The target is the bacterial heat shock protein HspQ: MIFHLGQIVEHVRFGYRGVVYHCDEEFSLTEEWYDEMAKSKPPKNKPWYGVLVHGSNSATYVAQRHLTLSRNKSRIEHPDVVYYFDEFDGFEYRPRQLN

The starting binder is an antibody Fv with two chains, VH and VL: VH: QVQLQQSDAELVKPGASVKISCKASGYTSTINQFHWAKQKPEQGLEWIGYIGPFGSTTKYNEKFKGKATLTADKSSSTAYMQLNSLTSEDSAVYFCKRVDLDHWGQGTTLTVSS VL: DIQMTQSPASLSVSVGETVTITCRASENIDDVNAWYQQKQGKSPQLLVYAGSDLADGVPSRFSGSGSGTQYSLKINSLQSEDFGSYYCQHNPDEHWTFGGGTRLEIK

Modelled complex:
């Protein structure tokens, strides 16, 4: 896995940025979702990430090959950031520790 | 079937202002981030700027600061671009693109008559 | 800011030939690169993103390649519908840069 929780990333196709809030070592959703949503057929046996999309109330599920580290380290505006993270150090977020 | 519909062509006099709209229809996403580009006749694409959701964040190509003002209406999923102090150099087709779509608006032709 | 230098500016070729259009970034852009086709009087249409990934519905005779500062669009076995203008783009979040464009004309 190239990315970890709290990193600010960009989608290489659409150019939006967001913060990684979930990491899977392999694709973990259904075949129906993959057939409907992953039209470019990215590898399922590589990591996939949940991303809180900046400036939205939405999250995306993105194959590793479609993400890069964002050069823009400005805070992510998303209502769920406070539920997943408790600190921002100027370049990435710290995951909340639940127990 | 998300579509980007831009406002109609404009014919205006030098010194005037114009406001071009770009409306996203369909509801496949809440990502309302837009880019704008300019294309003069027989010339290439030139980036004007970006507006984030809810109009809270804007970024401009330095060349267009003071010329273009980007705004958005979150309730209608509509982005706007105002162009001020128009001259013949502003005659062009203007395109919008929503970040989460592969395709662009159809373009709005602006003609500034001298 | 990053500049994208595209070449050639125009190219006259015949149907069936292979064409390569190049784009040089002023610094490493980490494959954050797209290619667009534009027919006269129409909006740009996405061909390639992330340097090498084809957009949905794009024929396999199109391919993108490159890394770092050098990127290319290749069209194998050119078809009559491929004539038009082509643009490279650096498309990170919040800021875009376009190449100067390449006009592809029938010979």

The site on HspQ takes in strand residues E10, G15, Y16, R17, V53, S58 and T60, the loop stretches V12 to F14 and H54 to N57, and further loop residues including K39, R71, N72 and E77. Helices contribute E36, M37 and H66. Binder residues are marked VH or VL and numbered sequentially along each chain, without an antibody numbering scheme.

All the structures and outcomes here come from computer prediction, not from an assay. Each design is compared with the parent sequence, the one that leads so far. At first that is the starting Fv, which has no reliable predicted placement on the target, so its residues have no contacts we can trust.

Problem: The first design changes VH from I to V at position 31 in CDR-H1 and from D to N at position 100 in CDR-H3. Is this pair neutral for predicted binding?

Solution: No, it is predicted to be detrimental. One edit trims a methyl group and the other removes a charge, but the placement stays uncertain and neither can be singled out. The parent sequence stays.

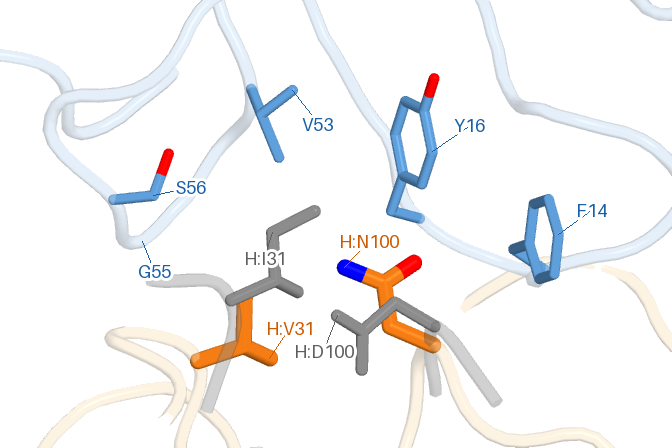
VH I to V at position 31 and D to N at position 100 near target F14, Y16 and V53, with old side chains gray, new ones orange and target residues blue. Dashes in these pictures mark polar contacts in a single prediction; the text counts only contacts that most of the models share.

Problem: VL goes from Y to A at framework position 49 and from D to S at position 53 in CDR-L2. How does the computed favourability of binding respond?

Solution: It goes down, and both edits are dropped. Losing an aromatic ring and a carboxylate may leave less to grip with, though there is no dependable pose to confirm that.

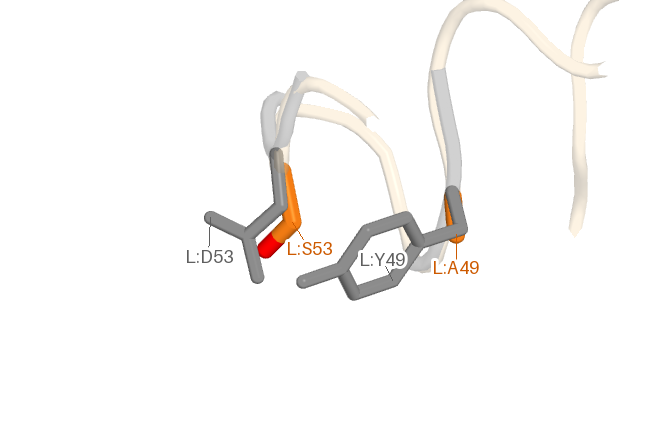
VL Y to A at position 49 and D to S at position 53, with the old binder laid onto the new pose and no target residue near enough to draw.

Problem: In CDR-L3, VL changes from P to H at position 92 and from E to D at position 94. Is it true that this design is predicted to bind more poorly than the parent sequence?

Solution: No, predicted binding is comparable. Freeing the backbone from proline and shortening an acidic side chain leave the pose unresolved, and neither edit is kept.

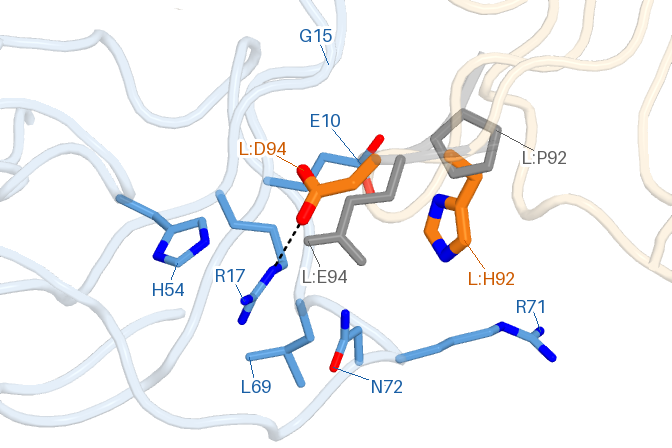
VL P to H at position 92 and E to D at position 94, with target residues including E10, G15, R17 and R71.

Problem: Is V to L at position 99 of VH, a slightly larger hydrophobic side chain in CDR-H3, a neutral edit in the model?

Solution: Yes, roughly neutral. The Fv still finds no clear seat on the target, and valine stays.

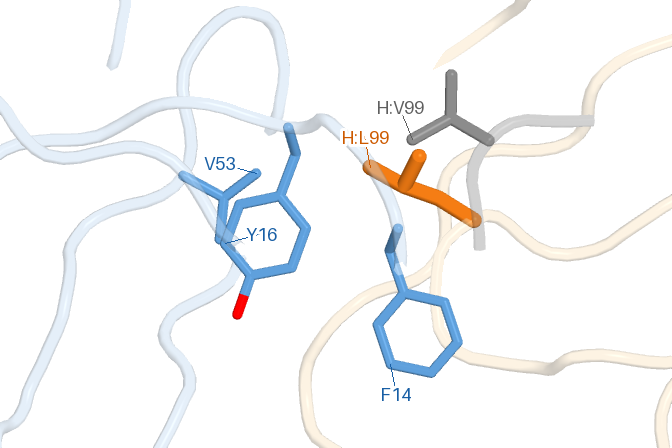
VH V to L at position 99, with target F14, Y16 and V53.

Problem: What does D to E at position 100 of VH do to the predicted favourability of binding?

Solution: Very little. The glutamate keeps the charge, reaches a little farther and just grazes target F14. So marginal a contact probably adds little, and the parent sequence is unchanged.

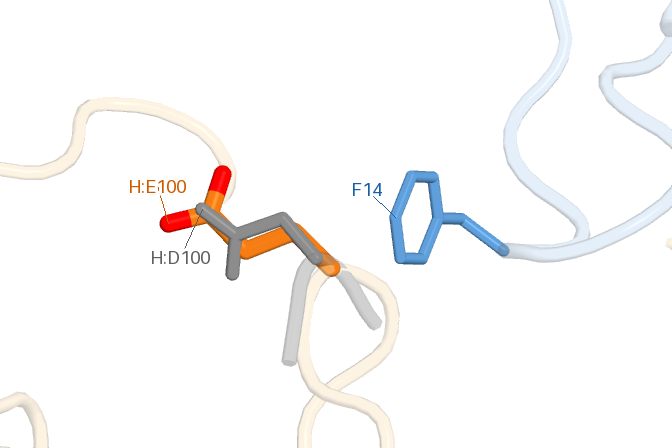
VH D to E at position 100, with target F14.

Problem: This design replaces three aspartates: D to T at position 100 and D to M at position 102 of VH, and D to G at position 93 of VL. Would you expect weaker computed binding?

Solution: It is indeed predicted to be weaker, and the edits are discarded. The site offers arginines, so shedding negative charge could be costly, but the uncertain pose cannot tell us which aspartate matters.

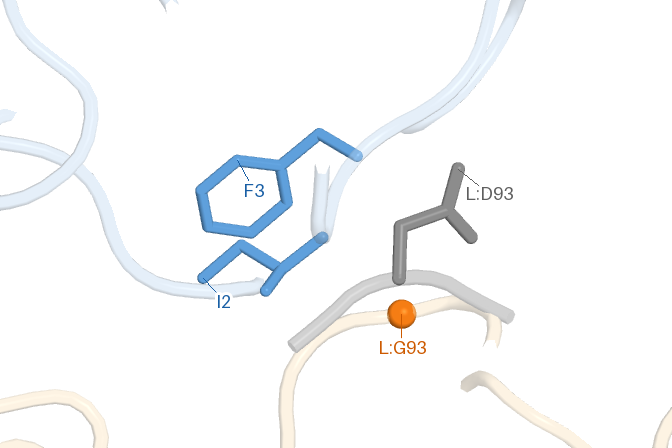
VL D to G at position 93, with target I2 and F3 and the old binder laid onto the new pose.

Problem: In CDR-L1, VL changes from I to V at position 29. Is that neutral as far as modelled binding goes?

Solution: Yes, about neutral. This conservative trim produces no trustworthy contacts and is not carried forward.

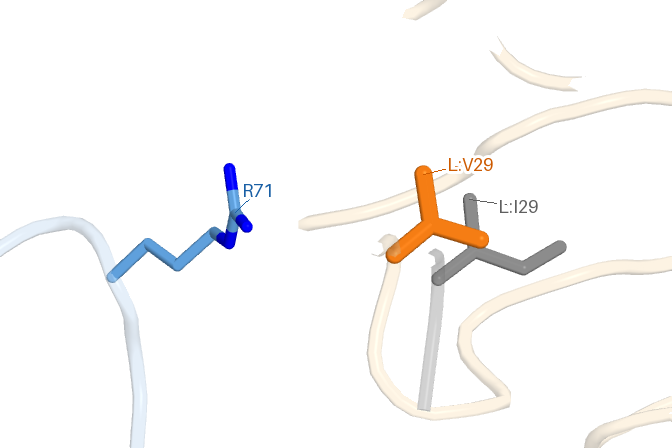
VL I to V at position 29, with target R71.

Problem: How is predicted binding affected by D to W at position 93 of VL alone?

Solution: It gets worse, so aspartate stays. The pose remains unsettled, but both tryptophan and the earlier glycine remove the acid here, which hints that the charge is useful.

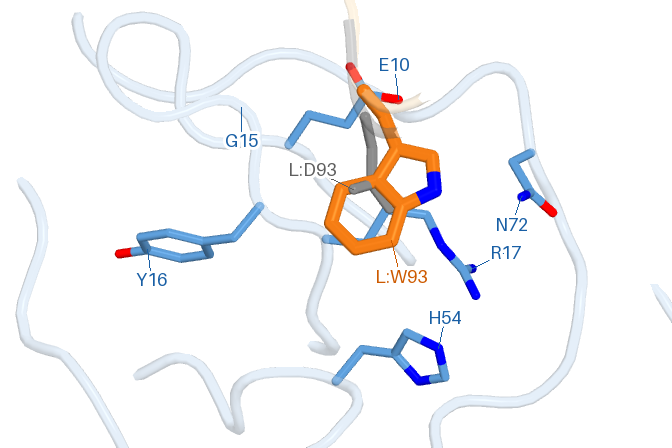
VL D to W at position 93, with target residues including E10, Y16, R17 and N72.

Problem: VH takes I to S at position 31, V to L at position 99 and L to S at position 101. Does the model have this design binding more poorly than the parent sequence?

Solution: No, the predictions are similar. VH L99 rests against target Y16, VH S31 brushes target V53 and S58, and VH S101 skims target F14. These mostly light contacts bring no clear gain, and the set is left behind.

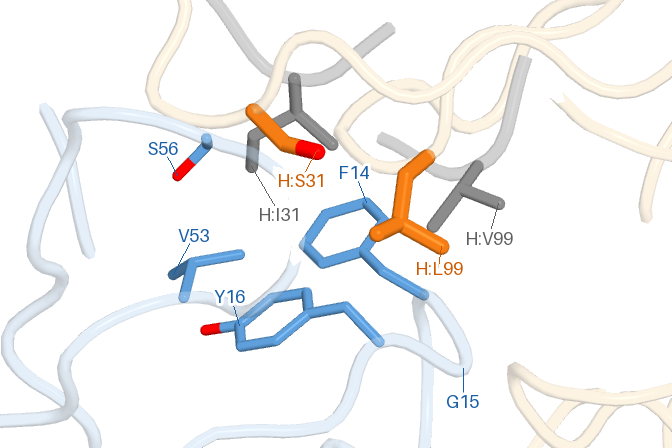
VH V to L at position 99 and I to S at position 31, with target residues including F14, Y16 and V53.

Problem: VH changes from Q to L at position 33 in CDR-H1 and from T to I at position 57 in CDR-H2. Is this swap of polar for hydrophobic side chains neutral in the prediction?

Solution: No, it is predicted to be beneficial, and the design becomes the parent sequence. The Fv now has a defined pose, with both new side chains lying against target G55 and VH I57 also reaching target E77. Glycine leaves its backbone exposed, and nonpolar side chains probably cover it well. The two edits share the credit.

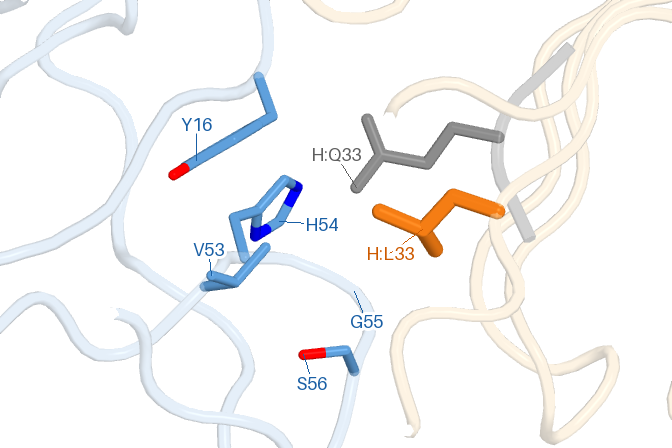
VH Q to L at position 33, with target Y16 and V53 through S56.

Problem: VL changes from D to Q at position 56 in CDR-L2 and from D to R at position 93. In the parent sequence, VL D56 forms a salt bridge with target R13. VL D93 forms one with target R17, lies against Y16 and R17, and hydrogen bonds through its backbone to E10 and G15. What happens to computed favourability?

Solution: It falls sharply, the pose becomes unreliable, and both aspartates are retained. The edits remove the acidic partners of target R13 and R17, and the new arginine would bring a like charge toward R17. That is a plausible cause, though the two costs cannot be separated.

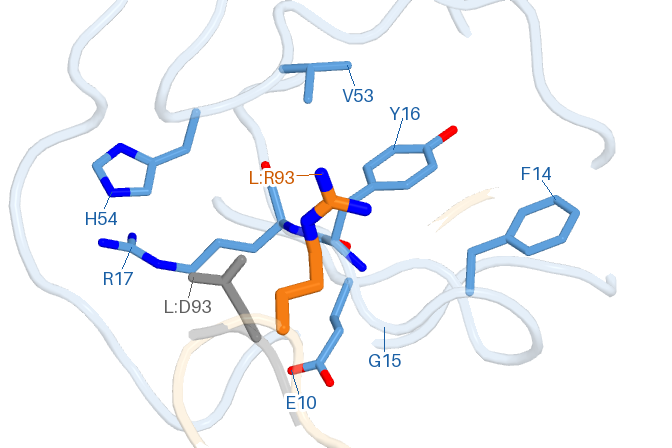
VL D to R at position 93, with target residues including E10, G15, Y16 and R17, and the variant laid onto the earlier design's pose.

Problem: VL P92 only grazes target E10 and G15. Is P to E at position 92 predicted to weaken binding?

Solution: Yes, by a large margin, and the edit is not kept. The model can no longer place the Fv with confidence. Proline may be holding CDR-L3 in shape in this parent sequence, or the new acid may sit badly beside target E10.

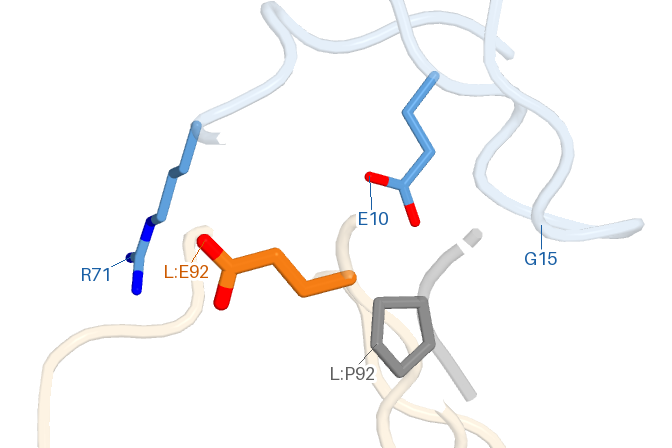
VL P to E at position 92, with target E10, G15 and R71.

Problem: VH V99 now sits against target Y16. Is V to L at position 99 neutral for predicted binding in this setting?

Solution: No, it is predicted to be strongly detrimental, and the defined pose is lost. Leucine made little difference in the starting Fv and can touch Y16, as the design with two serines shows. Perhaps the present arrangement suits only the more compact valine, which stays.

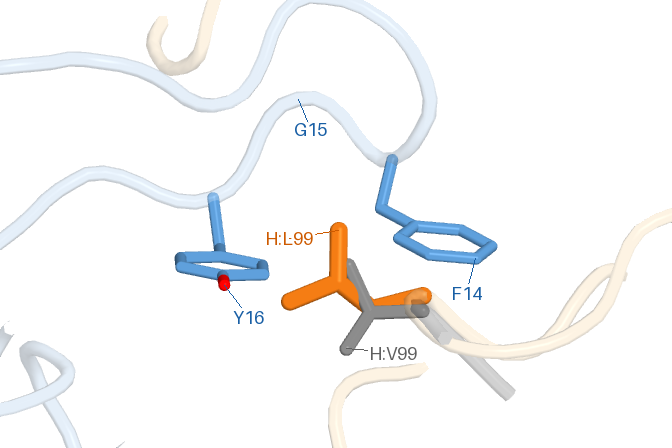
VH V to L at position 99, with target F14, G15 and Y16.

Problem: VH L101 makes only glancing contact with target F14. How does L to S at position 101 affect the modelled favourability of binding?

Solution: It goes up, and the edit joins the parent sequence. Serine touches F14 just as lightly, so the contacts do not explain the gain. A small polar residue may simply suit the conformation of CDR-H3.

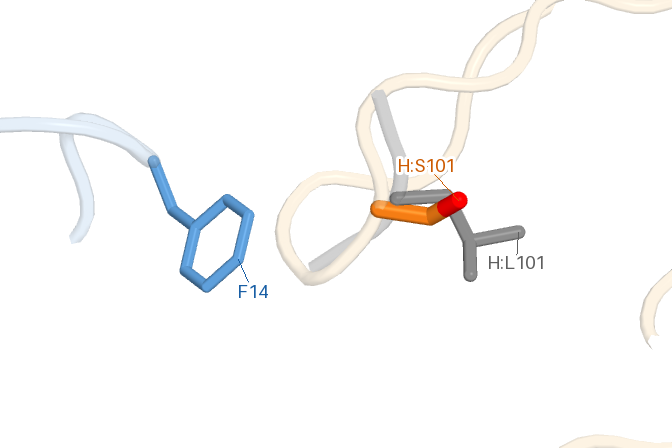
VH L to S at position 101, with target F14.

Problem: VH changes from I to S at position 31, V to L at position 99 and D to E at position 100. The old residues respectively lean on target V53, lean on Y16 and brush F14. Is this design expected to bind more poorly?

Solution: Yes, far more poorly in the model, with no dependable pose, so none of the edits is kept. Leucine at VH 99 was already costly alone in the previous parent sequence and could account for this. Losing the hydrophobic contact with target V53 may add to it.

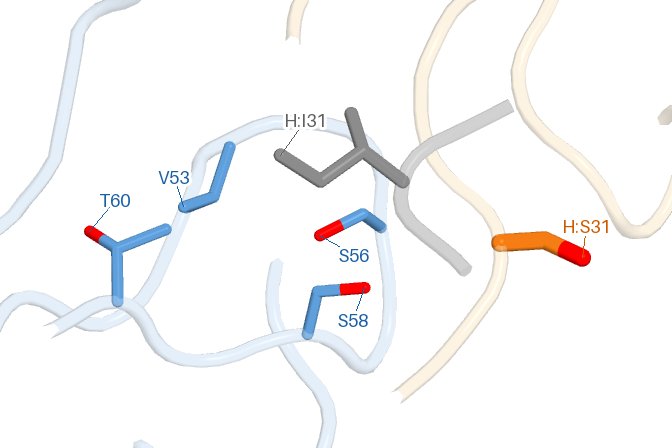
VH I to S at position 31, with target V53, S56, S58 and T60.

Problem: This design combines F to K at position 54 of VH, in CDR-H2, with P to E at position 92 and E to N at position 94 of VL. VH F54 has no consistent target contact, VL P92 skims target E10 and G15, and VL E94 hydrogen bonds to target N72. Is the combination neutral in the prediction?

Solution: No, predicted binding improves, and all three edits are carried forward. VL E92 forms a salt bridge with target R71, despite pressing against the like-charged E10. VL N94 makes a backbone-to-backbone hydrogen bond with target G15, while VH K54 finds no lasting partner. Elsewhere, VL N91 gains a hydrogen bond to the backbone of target F14, and VL D93 gains one to N72 while leaving Y16. VH L33 comes away from target G55.

Glutamate at VL 92 was very costly alone, so context matters. Removing the acid at VL 94 may make it easier to accommodate, but the other two VH differences from that design, K54 and S101, could also contribute.

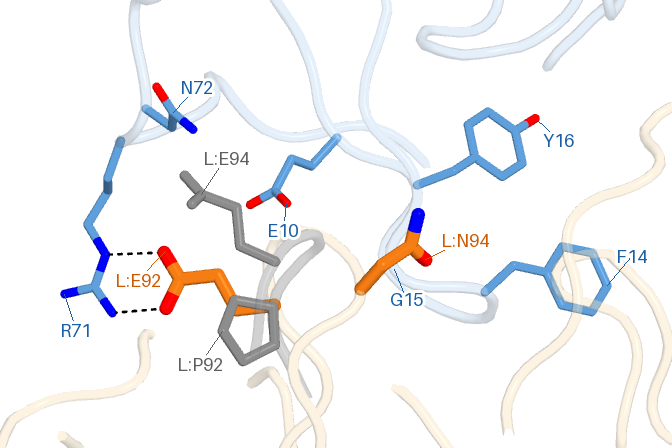
VL P to E at position 92 and E to N at position 94, with target residues including E10, G15, R71 and N72.

Problem: VH G52 in CDR-H2 has no persistent contact with the target. What does G to D at position 52 do to computed favourability?

Solution: It goes down, and glycine stays. The aspartate does meet target S56 and hydrogen bonds to the backbone of N57. VH T30 trades its hydrogen bond with target S58 for one to the A59 backbone, VH I31 gains T60, VH L33 gains S56, and VL A50 loses V12. The added side chain seems to shift the interface, and partly burying a charge may cost more than the new contacts return.

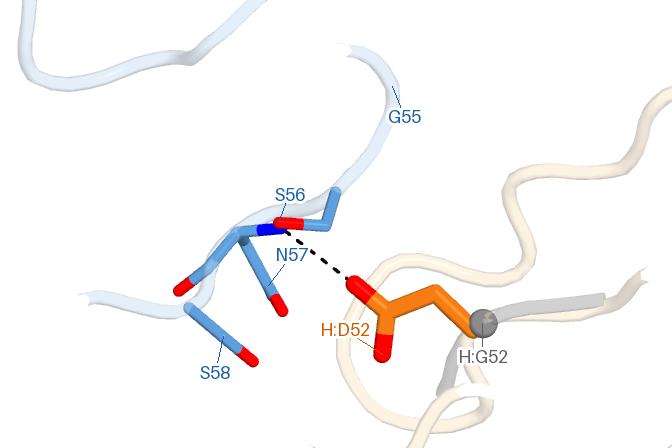
VH G to D at position 52, with target G55 through S58 and the old binder laid onto the new pose.

Problem: VL V32 in CDR-L1 makes no steady contact either. Is V to L at position 32 predicted to bind more poorly than the parent sequence?

Solution: No, it is predicted to bind more strongly, and the edit is kept. Leucine reaches target V12, likely adding a hydrophobic contact that valine is too short to make. VL D30 replaces VL E27 in a salt bridge with target R71, and VL D56 again pairs with target R13. VL N91 loses its bond to target F14, but VL E92 is relieved of its close approach to E10, which may also help.

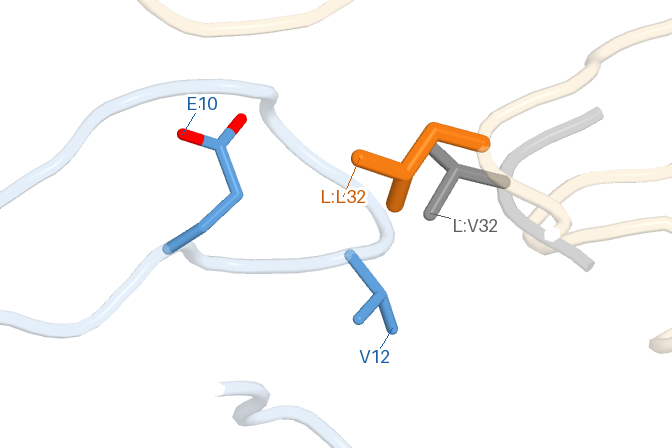
VL V to L at position 32, with target E10 and V12.

This last design is the best overall, with a confident predicted interface and far better computed binding than the start. It carries L33, K54, I57 and S101 in VH, and L32, E92 and N94 in VL. Its sequence is: VH: QVQLQQSDAELVKPGASVKISCKASGYTSTINLFHWAKQKPEQGLEWIGYIGPKGSITKYNEKFKGKATLTADKSSSTAYMQLNSLTSEDSAVYFCKRVDSDHWGQGTTLTVSS VL: DIQMTQSPASLSVSVGETVTITCRASENIDDLNAWYQQKQGKSPQLLVYAGSDLADGVPSRFSGSGSGTQYSLKINSLQSEDFGSYYCQHNEDNHWTFGGGTRLEIK

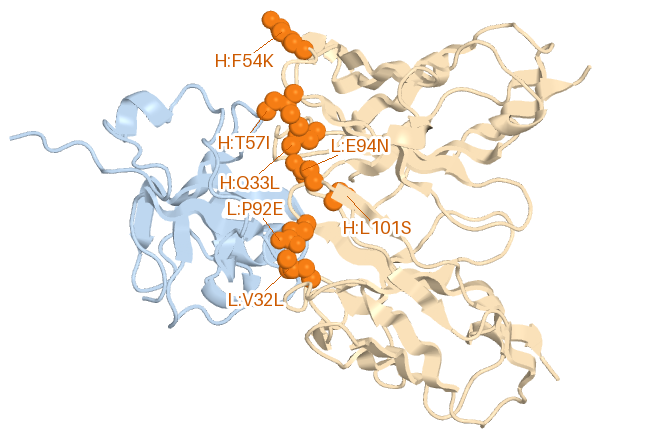
The final complex, with the target pale blue, the binder pale orange and side chains that differ from the start shown as orange spheres.

For this target, the predictions favor acidic side chains facing the arginines: VH D102 and VL D56 at R13, VL D93 at R17, and VL D30 and E92 at R71. They also favor well-sized hydrophobic groups. VL L32, Y49 and A50 gather around target V12, with VL Y49 also hydrogen bonding to target H66. VH I31 covers target V53 and T60, VH I57 lies along target H54, G55 and E77, and VH V99 meets target Y16. Hydrogen bonds complete the modelled fit, from the backbone of VL D93 and N94 to target G15 and from VH T30 and I31 to target S58.

The predictions argue against removing the acids that face the arginines, enlarging VH V99 to leucine once the pose is established, or putting aspartate in place of VH G52. They prefer serine to leucine at VH 101, and support glutamate at VL 92 only alongside the other edits that accompany it here.